# Mutational analysis of a nanobody against a HicB family protein

The target was a HicB family protein from Alphaproteobacteria.

Target sequence: MSGGSIAPMNDLLEIDGETVIVTFDPEIRMLRGAFIGLSGGADFYATTIPDLIEEGRRSLAVYLCLCRERGIEPRPKVA

Starting nanobody, numbered sequentially along the chain: QVQLVESGGGLVQPGGSLRLSCAASGFTFRDQLSTWVRQAPGKGPEWIADIDPDGGGNRDDSTKGRFTISRDNAKNTLYLQMTSLKPEDTALYYCTAAVVGRRSSGIFFYYRGPGTQVTVSS

Backbone model:
């Protein structure tokens, strides 16, 4: 009943101000990061948390660049 | 599963040419918005050119004169032909592919390769 569940299904990270859900993919033995505050997906993978954070920064930067060039809103509308 | 692997980078003299390749597996470029993006050290990513599923695309004005995007559907490979290279073209070049989903007017998911280094130096 208490919040003593140390290992929920997903862990959260923050990368450059964006929230990331982190999961482990046992088939490829890698961590997977997925942004939850964006209009689309920019999933990224690594074998360690520090490497995953770096991959996430790259993924976010490229995603934002592509959105800007195409005139696409990178985040869902608030209302 | 989905993989993009860039190649063809290297050290080249100013004025030289390079052809970058991006081999895809797990999807086809025909069905995706495909894009070349570069990032120089200490700078944000810079869009270079894209090619739509229908073969149309957008290019930065400078890439129209020096850089040409193309694809080979039989080989499932995206290309960037670079000519008249300058030191300021030094960067890590990424190939990306994006699913343009029905449920949104924009990019739904995108995939990115590890990049290939281009260094233009005498």
């Amino acid at each position: 009943m208490s919040g003593g569940s140390i290992a929920p299904m997903n862990d959260l990270l923050e990368i450059d101000g964006e929230t990331v859900i982190v999961t482990f993919d046992p088939e490829i033995r890698m961590l997977r990061g997925a942004f939850i505050g964006l209009s689309g997906g920019a999933d990224f993978y690594a074998t360690t948390i520090p490497d995953l954070i770096e991959e996430g920064r790259r993924s976010l930067a490229v995603y934002l660049c592509l959105c800007r060039e195409r005139g696409i809103e990178p985040r869902p509308k608030v209302a | 599963q989905v993989q993009l692997v860039e190649s063809g980078g290297g050290l080249v003299q100013p004025g030289g040419s390079l052809r970058l390749s991006c081999a895809a597996s797990g999807f086809t470029f025909r069905d995706q918005l495909s894009t070349w993006v570069r990032q120089a050290p200490g700078k944000g990513p810079e869009w270079i050119a894209d090619i739509d599923p229908d073969g149309g695309g957008n290019r930065d004005d400078s890439t129209k004169g020096r850089f040409t995007i193309s694809r080979d559907n039989a080989k499932n490979t995206l290309y960037l032909q670079m000519t008249s290279l300058k030191p300021e073209d030094t960067a890590l070049y990424y190939c990306t592919a994006a699913v343009v989903g029905r449920r949104s007017s924009g990019i739904f998911f995108y995939y990115r390769g590890p990049g290939t280094q281009v260094t233009v130096s005498s």

All structures and mutation effects were computed, not measured in experiments.

## 1. T35→Q, I107→A and Y110→V

The variant with T35→Q in CDR1 and I107→A and Y110→V in CDR3 showed a predicted loss in affinity. Neither it nor the starting design had a reliable pose, so contacts could not explain the loss.

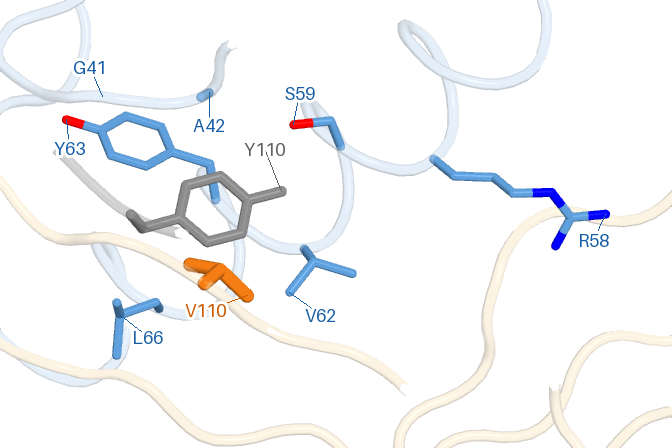
Y110→V near target G41, V62, Y63 and L66, with the old side chain gray, the new one orange and target residues blue. The close-ups each come from a single predicted structure, whose polar contacts are dashed; a bond that most other predictions lack is treated as absent in the text.

## 2. S34→L and Y110→D

After S34→L in CDR1 and Y110→D, predicted binding was reduced. The binding mode remained uncertain, and the starting design stayed the incumbent.

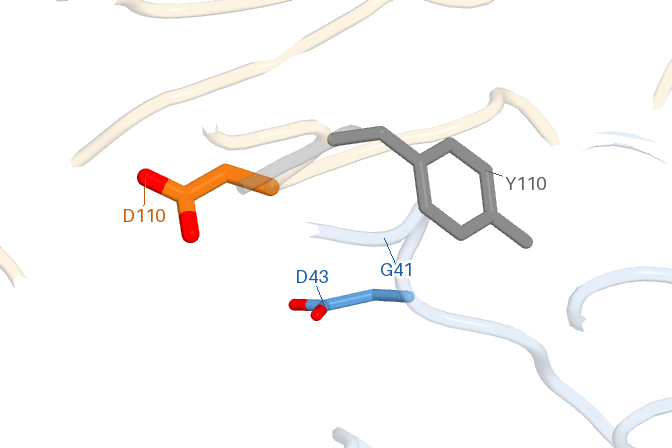
Y110→D near target G41 and D43, with the old binder overlaid on the new pose.

## 3. D31→I, A98→V and G106→S

Carrying D31→I in CDR1 and A98→V and G106→S in CDR3, the binder was predicted to bind worse than the incumbent. Again, no dependable interface was available to interpret.

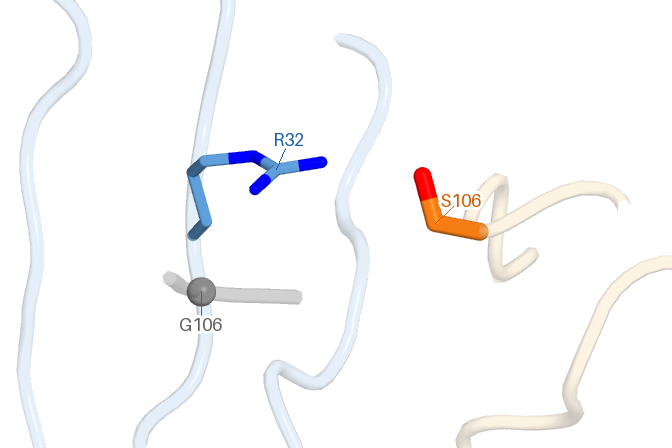
G106→S near target R32, with the old binder overlaid on the new pose.

## 4. G57→I, F109→H and Y110→L

Compared with the incumbent, the binder carrying G57→I, F109→H and Y110→L showed a predicted gain in affinity, and it became the new incumbent.

A credible pose emerged. Binder L110 formed a backbone-to-backbone hydrogen bond with target G41 and packed against G41, A42, Y63 and L66, a largely nonpolar surface suited to leucine. Binder H109 only grazed target G41, and I57 in CDR2 made no consistent contact. Leucine was thus a plausible contributor, although no mutation was isolated.

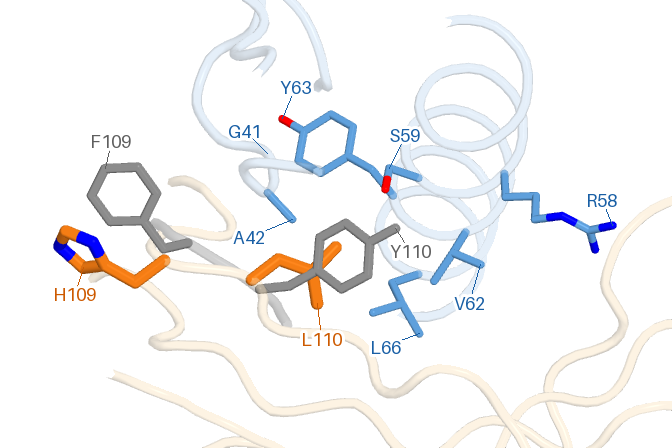
Y110→L and F109→H near target G41, A42, Y63 and L66.

## 5. I107→A and L110→R

With I107→A and L110→R, affinity was expected to decrease sharply. The pose became uncertain again. Binder I107 had covered a hydrophobic patch of target Y63, L66, C67 and I72. Alanine probably covered too little of it, while arginine would bring a charge into the neighbouring leucine site; either could have been responsible.

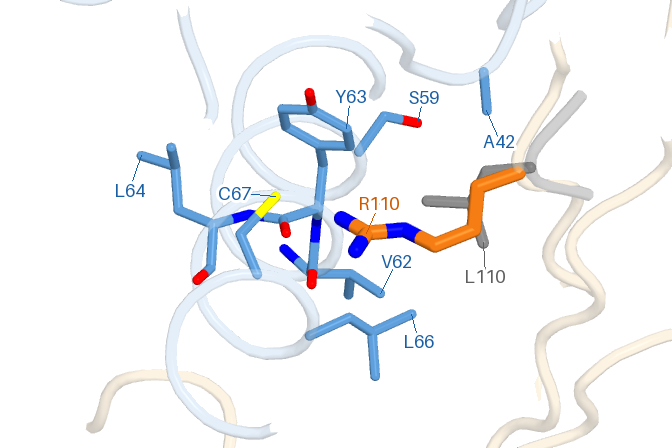
L110→R overlaid on the earlier pose, near target A42, V62, Y63 and L66.

## 6. D50→E and R103→Y

Introduced together, D50→E in CDR2 and R103→Y in CDR3 were a large predicted improvement for binding, and both were carried forward.

Binder E50 kept the salt bridge that aspartate had made with target R70, and its longer reach may have suited that pairing. Position 103 had no stable contact before or after. Binder T35 exchanged packing on target L66 for a hydrogen bond to R70, while binder D52 lost its salt bridge to that arginine. Framework V37 and Y94 gained packing against target V62, with Y94 giving up a hydrogen bond to target R58.

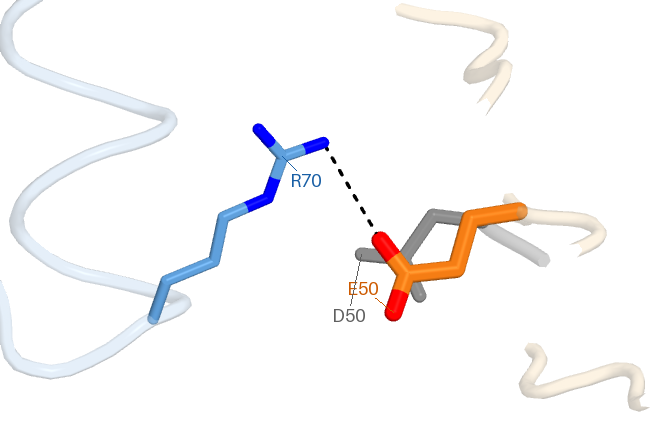
D50→E beside target R70.

## 7. I107→G

The I107→G variant gave a computed gain in affinity and became the incumbent.

By this stage, binder I107 rested against target S39, and binder F108 occupied the hydrophobic patch. Glycine replaced the isoleucine's packing with a backbone-to-backbone hydrogen bond to target S39, and binder Y103 settled against target S39, G40 and G41. Removing the side chain probably let CDR3 approach this stretch of backbone more closely.

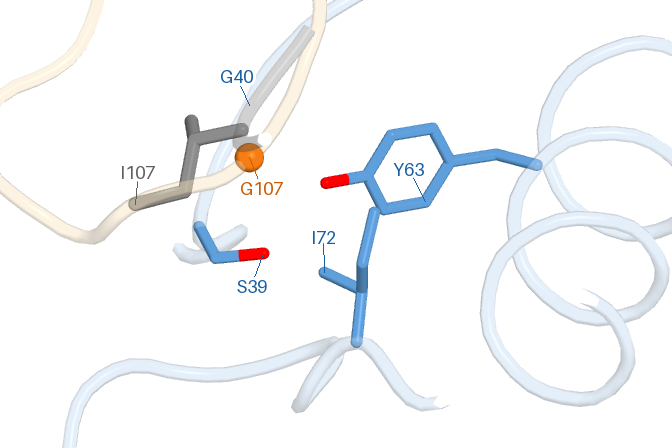
I107→G near target S39, G40, Y63 and I72.

## 8. F108→Y and H109→F

After F108→Y and H109→F, predicted binding was greatly reduced. Binder Y108 kept phenylalanine's backbone hydrogen bond with target G41 but lost packing on L66. At position 109, the ring left target A42 for D43. A hydroxyl in the hydrophobic patch or a nonpolar ring beside a carboxylate could each have been unfavorable.

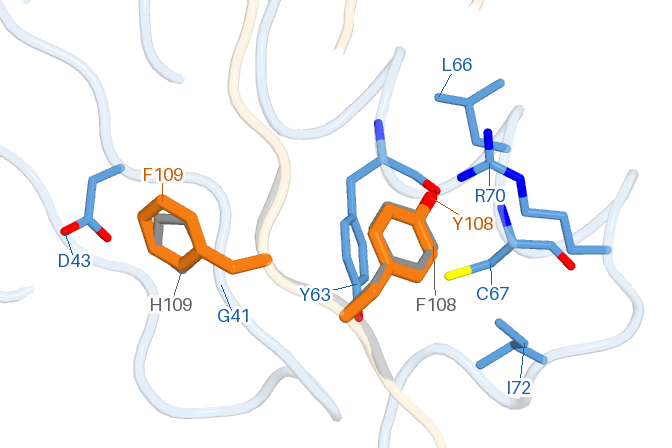
F108→Y and H109→F near target G41, D43, Y63 and L66.

## 9. G107→S

Carrying G107→S, the binder was predicted to bind much like the incumbent, which was retained. Serine replaced glycine's backbone pairing with hydrogen bonds to target S39 and Y63. Binder S105 gained a hydrogen bond to target S39 but left P76, and binder Y103 lost contact with S39. These changes apparently balanced.

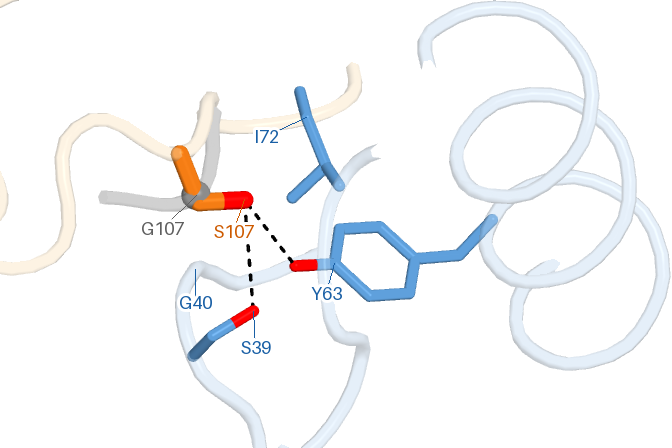
G107→S near target S39 and Y63.

## 10. G107→Y and F108→I

Relative to the incumbent, the binder carrying G107→Y and F108→I showed a large predicted loss of affinity. Binder Y107 lay against target S39 and G40 without the backbone hydrogen bond, and binder T35 lost its bond to target R70. Binder I108 reached the same residues as phenylalanine, though its smaller, branched side chain may have fitted them less well.

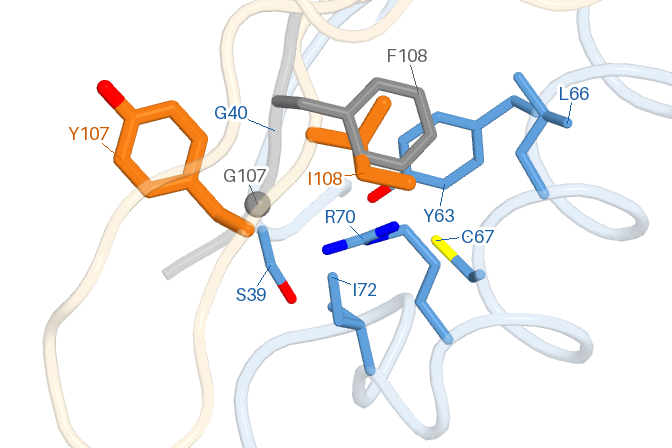
F108→I and G107→Y near target S39, G40, Y63 and I72.

## 11. L110→Y

With L110→Y, affinity was expected to fall steeply. Tyrosine kept the backbone bond to target G41 and added hydrogen bonds to S59. However, framework V37 and Y94 lost packing on target L66 and V62, respectively. The larger ring probably disturbed the fit along the target helix, outweighing its new bonds.

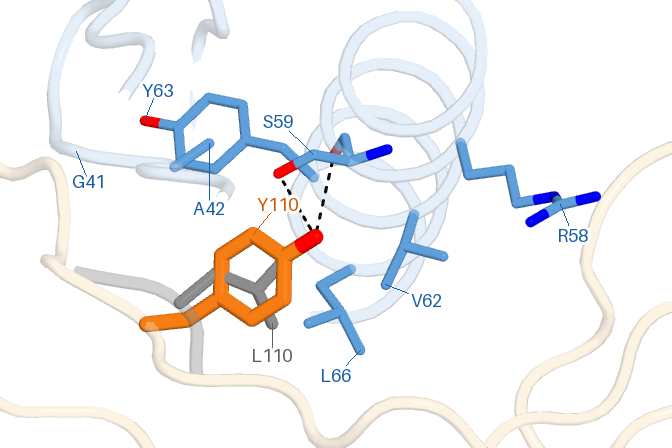
L110→Y near target S59, V62, Y63 and L66.

## 12. S105→Y, G107→E and F108→G

Introduced into CDR3, S105→Y, G107→E and F108→G were a major predicted setback for binding. Binder Y105 lost serine's packing on target S39 and P76, and binder E107 made no lasting contact. Glycine at 108 gave up both the hydrophobic patch and the backbone bond to target G41, so several likely anchors disappeared together.

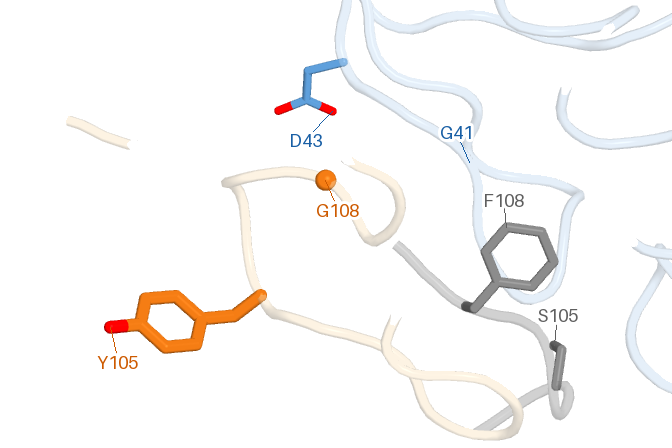
F108→G and S105→Y near target G41 and D43, with the old binder overlaid on the new pose.

## 13. G106→T, G107→N and F108→M

The variant with G106→T, G107→N and F108→M gave a large computed loss in affinity. Binder position 106 remained peripheral, and M108 kept most of the patch, exchanging target C67 for R70. Binder N107 lacked the backbone bond to target S39, and binder Y103 left S39–G41, suggesting a poorer fit of the whole loop.

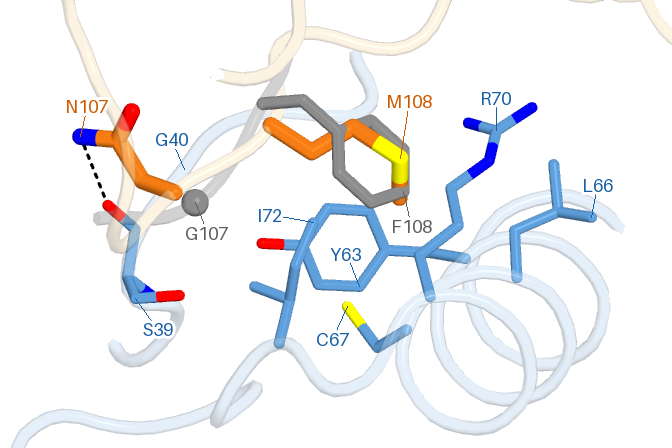
F108→M and G107→N near target S39, Y63, C67 and R70.

## 14. G106→S and H109→F

After G106→S and H109→F, modelled binding was reduced. Binder S106 only brushed target I72, while binder F109 again traded target A42 for D43. Binder Y103 and S105 lost packing on target S39. Together with step 8, this suggested a preference for histidine at 109, although H109→F was never tested alone.

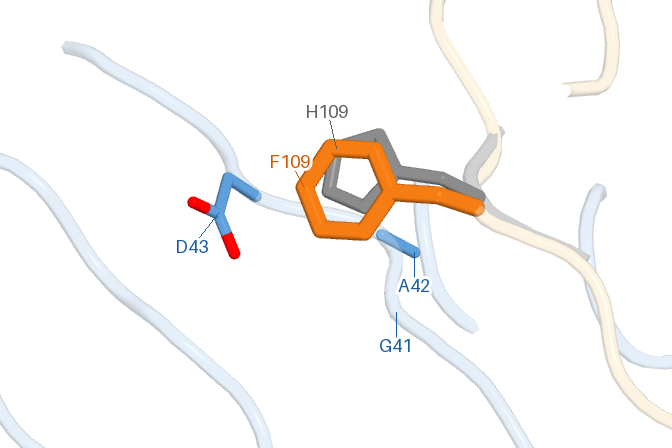
H109→F near target G41, A42 and D43.

## 15. Y103→R

Carrying the reversion Y103→R, the binder was predicted to bind worse than the incumbent. Arginine found no stable partner, whereas tyrosine had covered target S39, G40 and G41. This isolated a contribution from Y103, probably because a flat ring lies well against the exposed backbone of glycines.

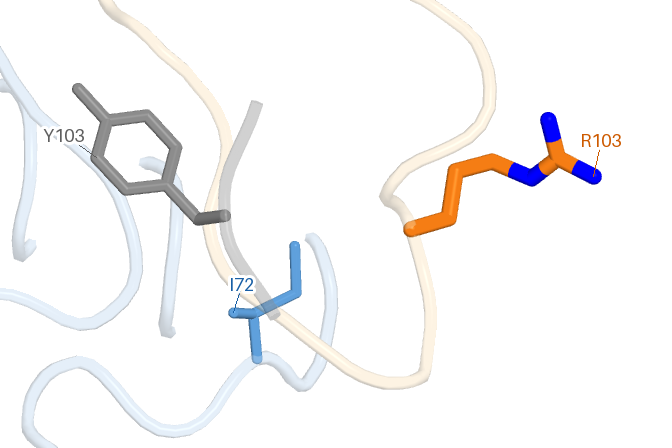
Y103→R with target I72, showing the old binder overlaid on the new pose.

## 16. Y103→R, G107→I and F108→Y

Against the incumbent, the binder carrying Y103→R, G107→I and F108→Y showed a large predicted loss of affinity. The loop appeared to slip by one residue: binder I107 took the hydrophobic patch, while Y108 scarcely reached target S39. Both positions lost their backbone hydrogen bonds, and binder R103 was again disengaged.

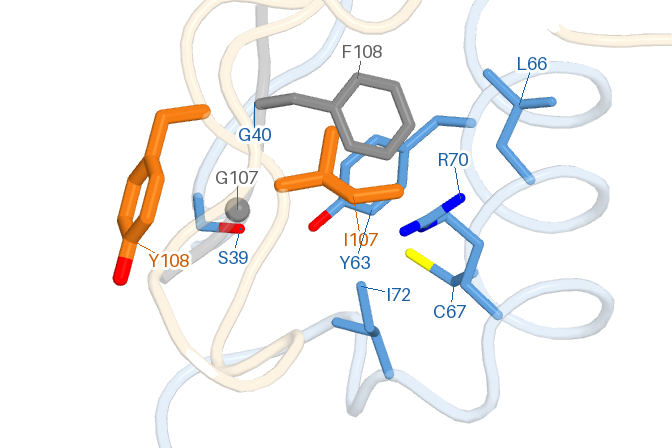
G107→I and F108→Y near target S39, Y63, L66, C67 and I72.

## 17. F108→S

With F108→S, affinity was expected to decrease greatly. Small, polar serine lost the packing on target Y63, L66, C67 and I72, along with the backbone bond to G41. Binder Y103 and S105 also lost contacts, suggesting that phenylalanine both covered the patch and positioned the surrounding loop.

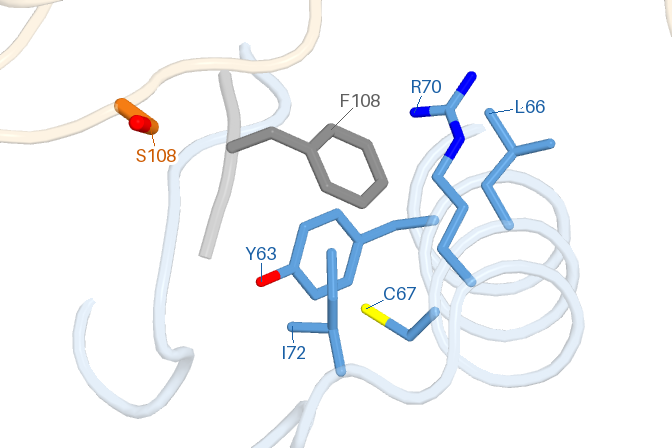
F108→S near target Y63, L66, C67 and I72.

## The final design and what the predictions favored

The best design was the incumbent from step 7, carrying D50→E, G57→I, R103→Y, I107→G, F109→H and Y110→L. It had a confidently modelled interface and was predicted to bind far better than the starting design.

Final sequence: QVQLVESGGGLVQPGGSLRLSCAASGFTFRDQLSTWVRQAPGKGPEWIAEIDPDGGINRDDSTKGRFTISRDNAKNTLYLQMTSLKPEDTALYYCTAAVVGRYSSGGFHLYRGPGTQVTVSS

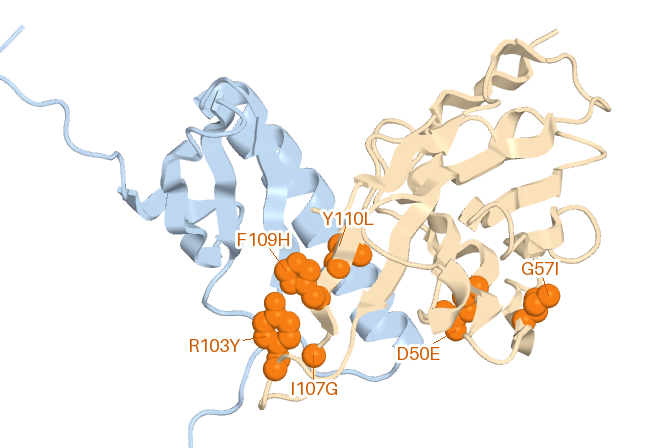
The final complex, with the target pale blue, the binder pale orange and side chains that differ from the start as orange spheres.

The predictions favored a CDR3 that paired its backbone with target S39 and G41 while placing hydrophobic side chains against the adjacent helix. Phenylalanine at binder position 108 covered target Y63, L66, C67 and I72, and leucine at 110 fitted among target A42, S59, V62 and Y63. These were supported by tyrosine at 103 and a small residue, glycine or serine, at 107. Evidence for histidine at 109 was less direct.

Outside this loop, the favored design met target R70 with an acidic residue at 50 and a hydrogen bond from T35. Framework V37, P45, W47 and Y94 supplied largely nonpolar packing along the helix, and framework R112 formed a salt bridge with target E55.

The predictions disfavored arginine at 103, isoleucine at 107, serine at 108 and tyrosine at 110. Other replacements of F108, other large residues at 107 and charged residues at 110 also fared poorly, though only in combination with further mutations. Overall, the models favored preserving backbone pairing and close hydrophobic fit over adding side-chain hydrogen bonds.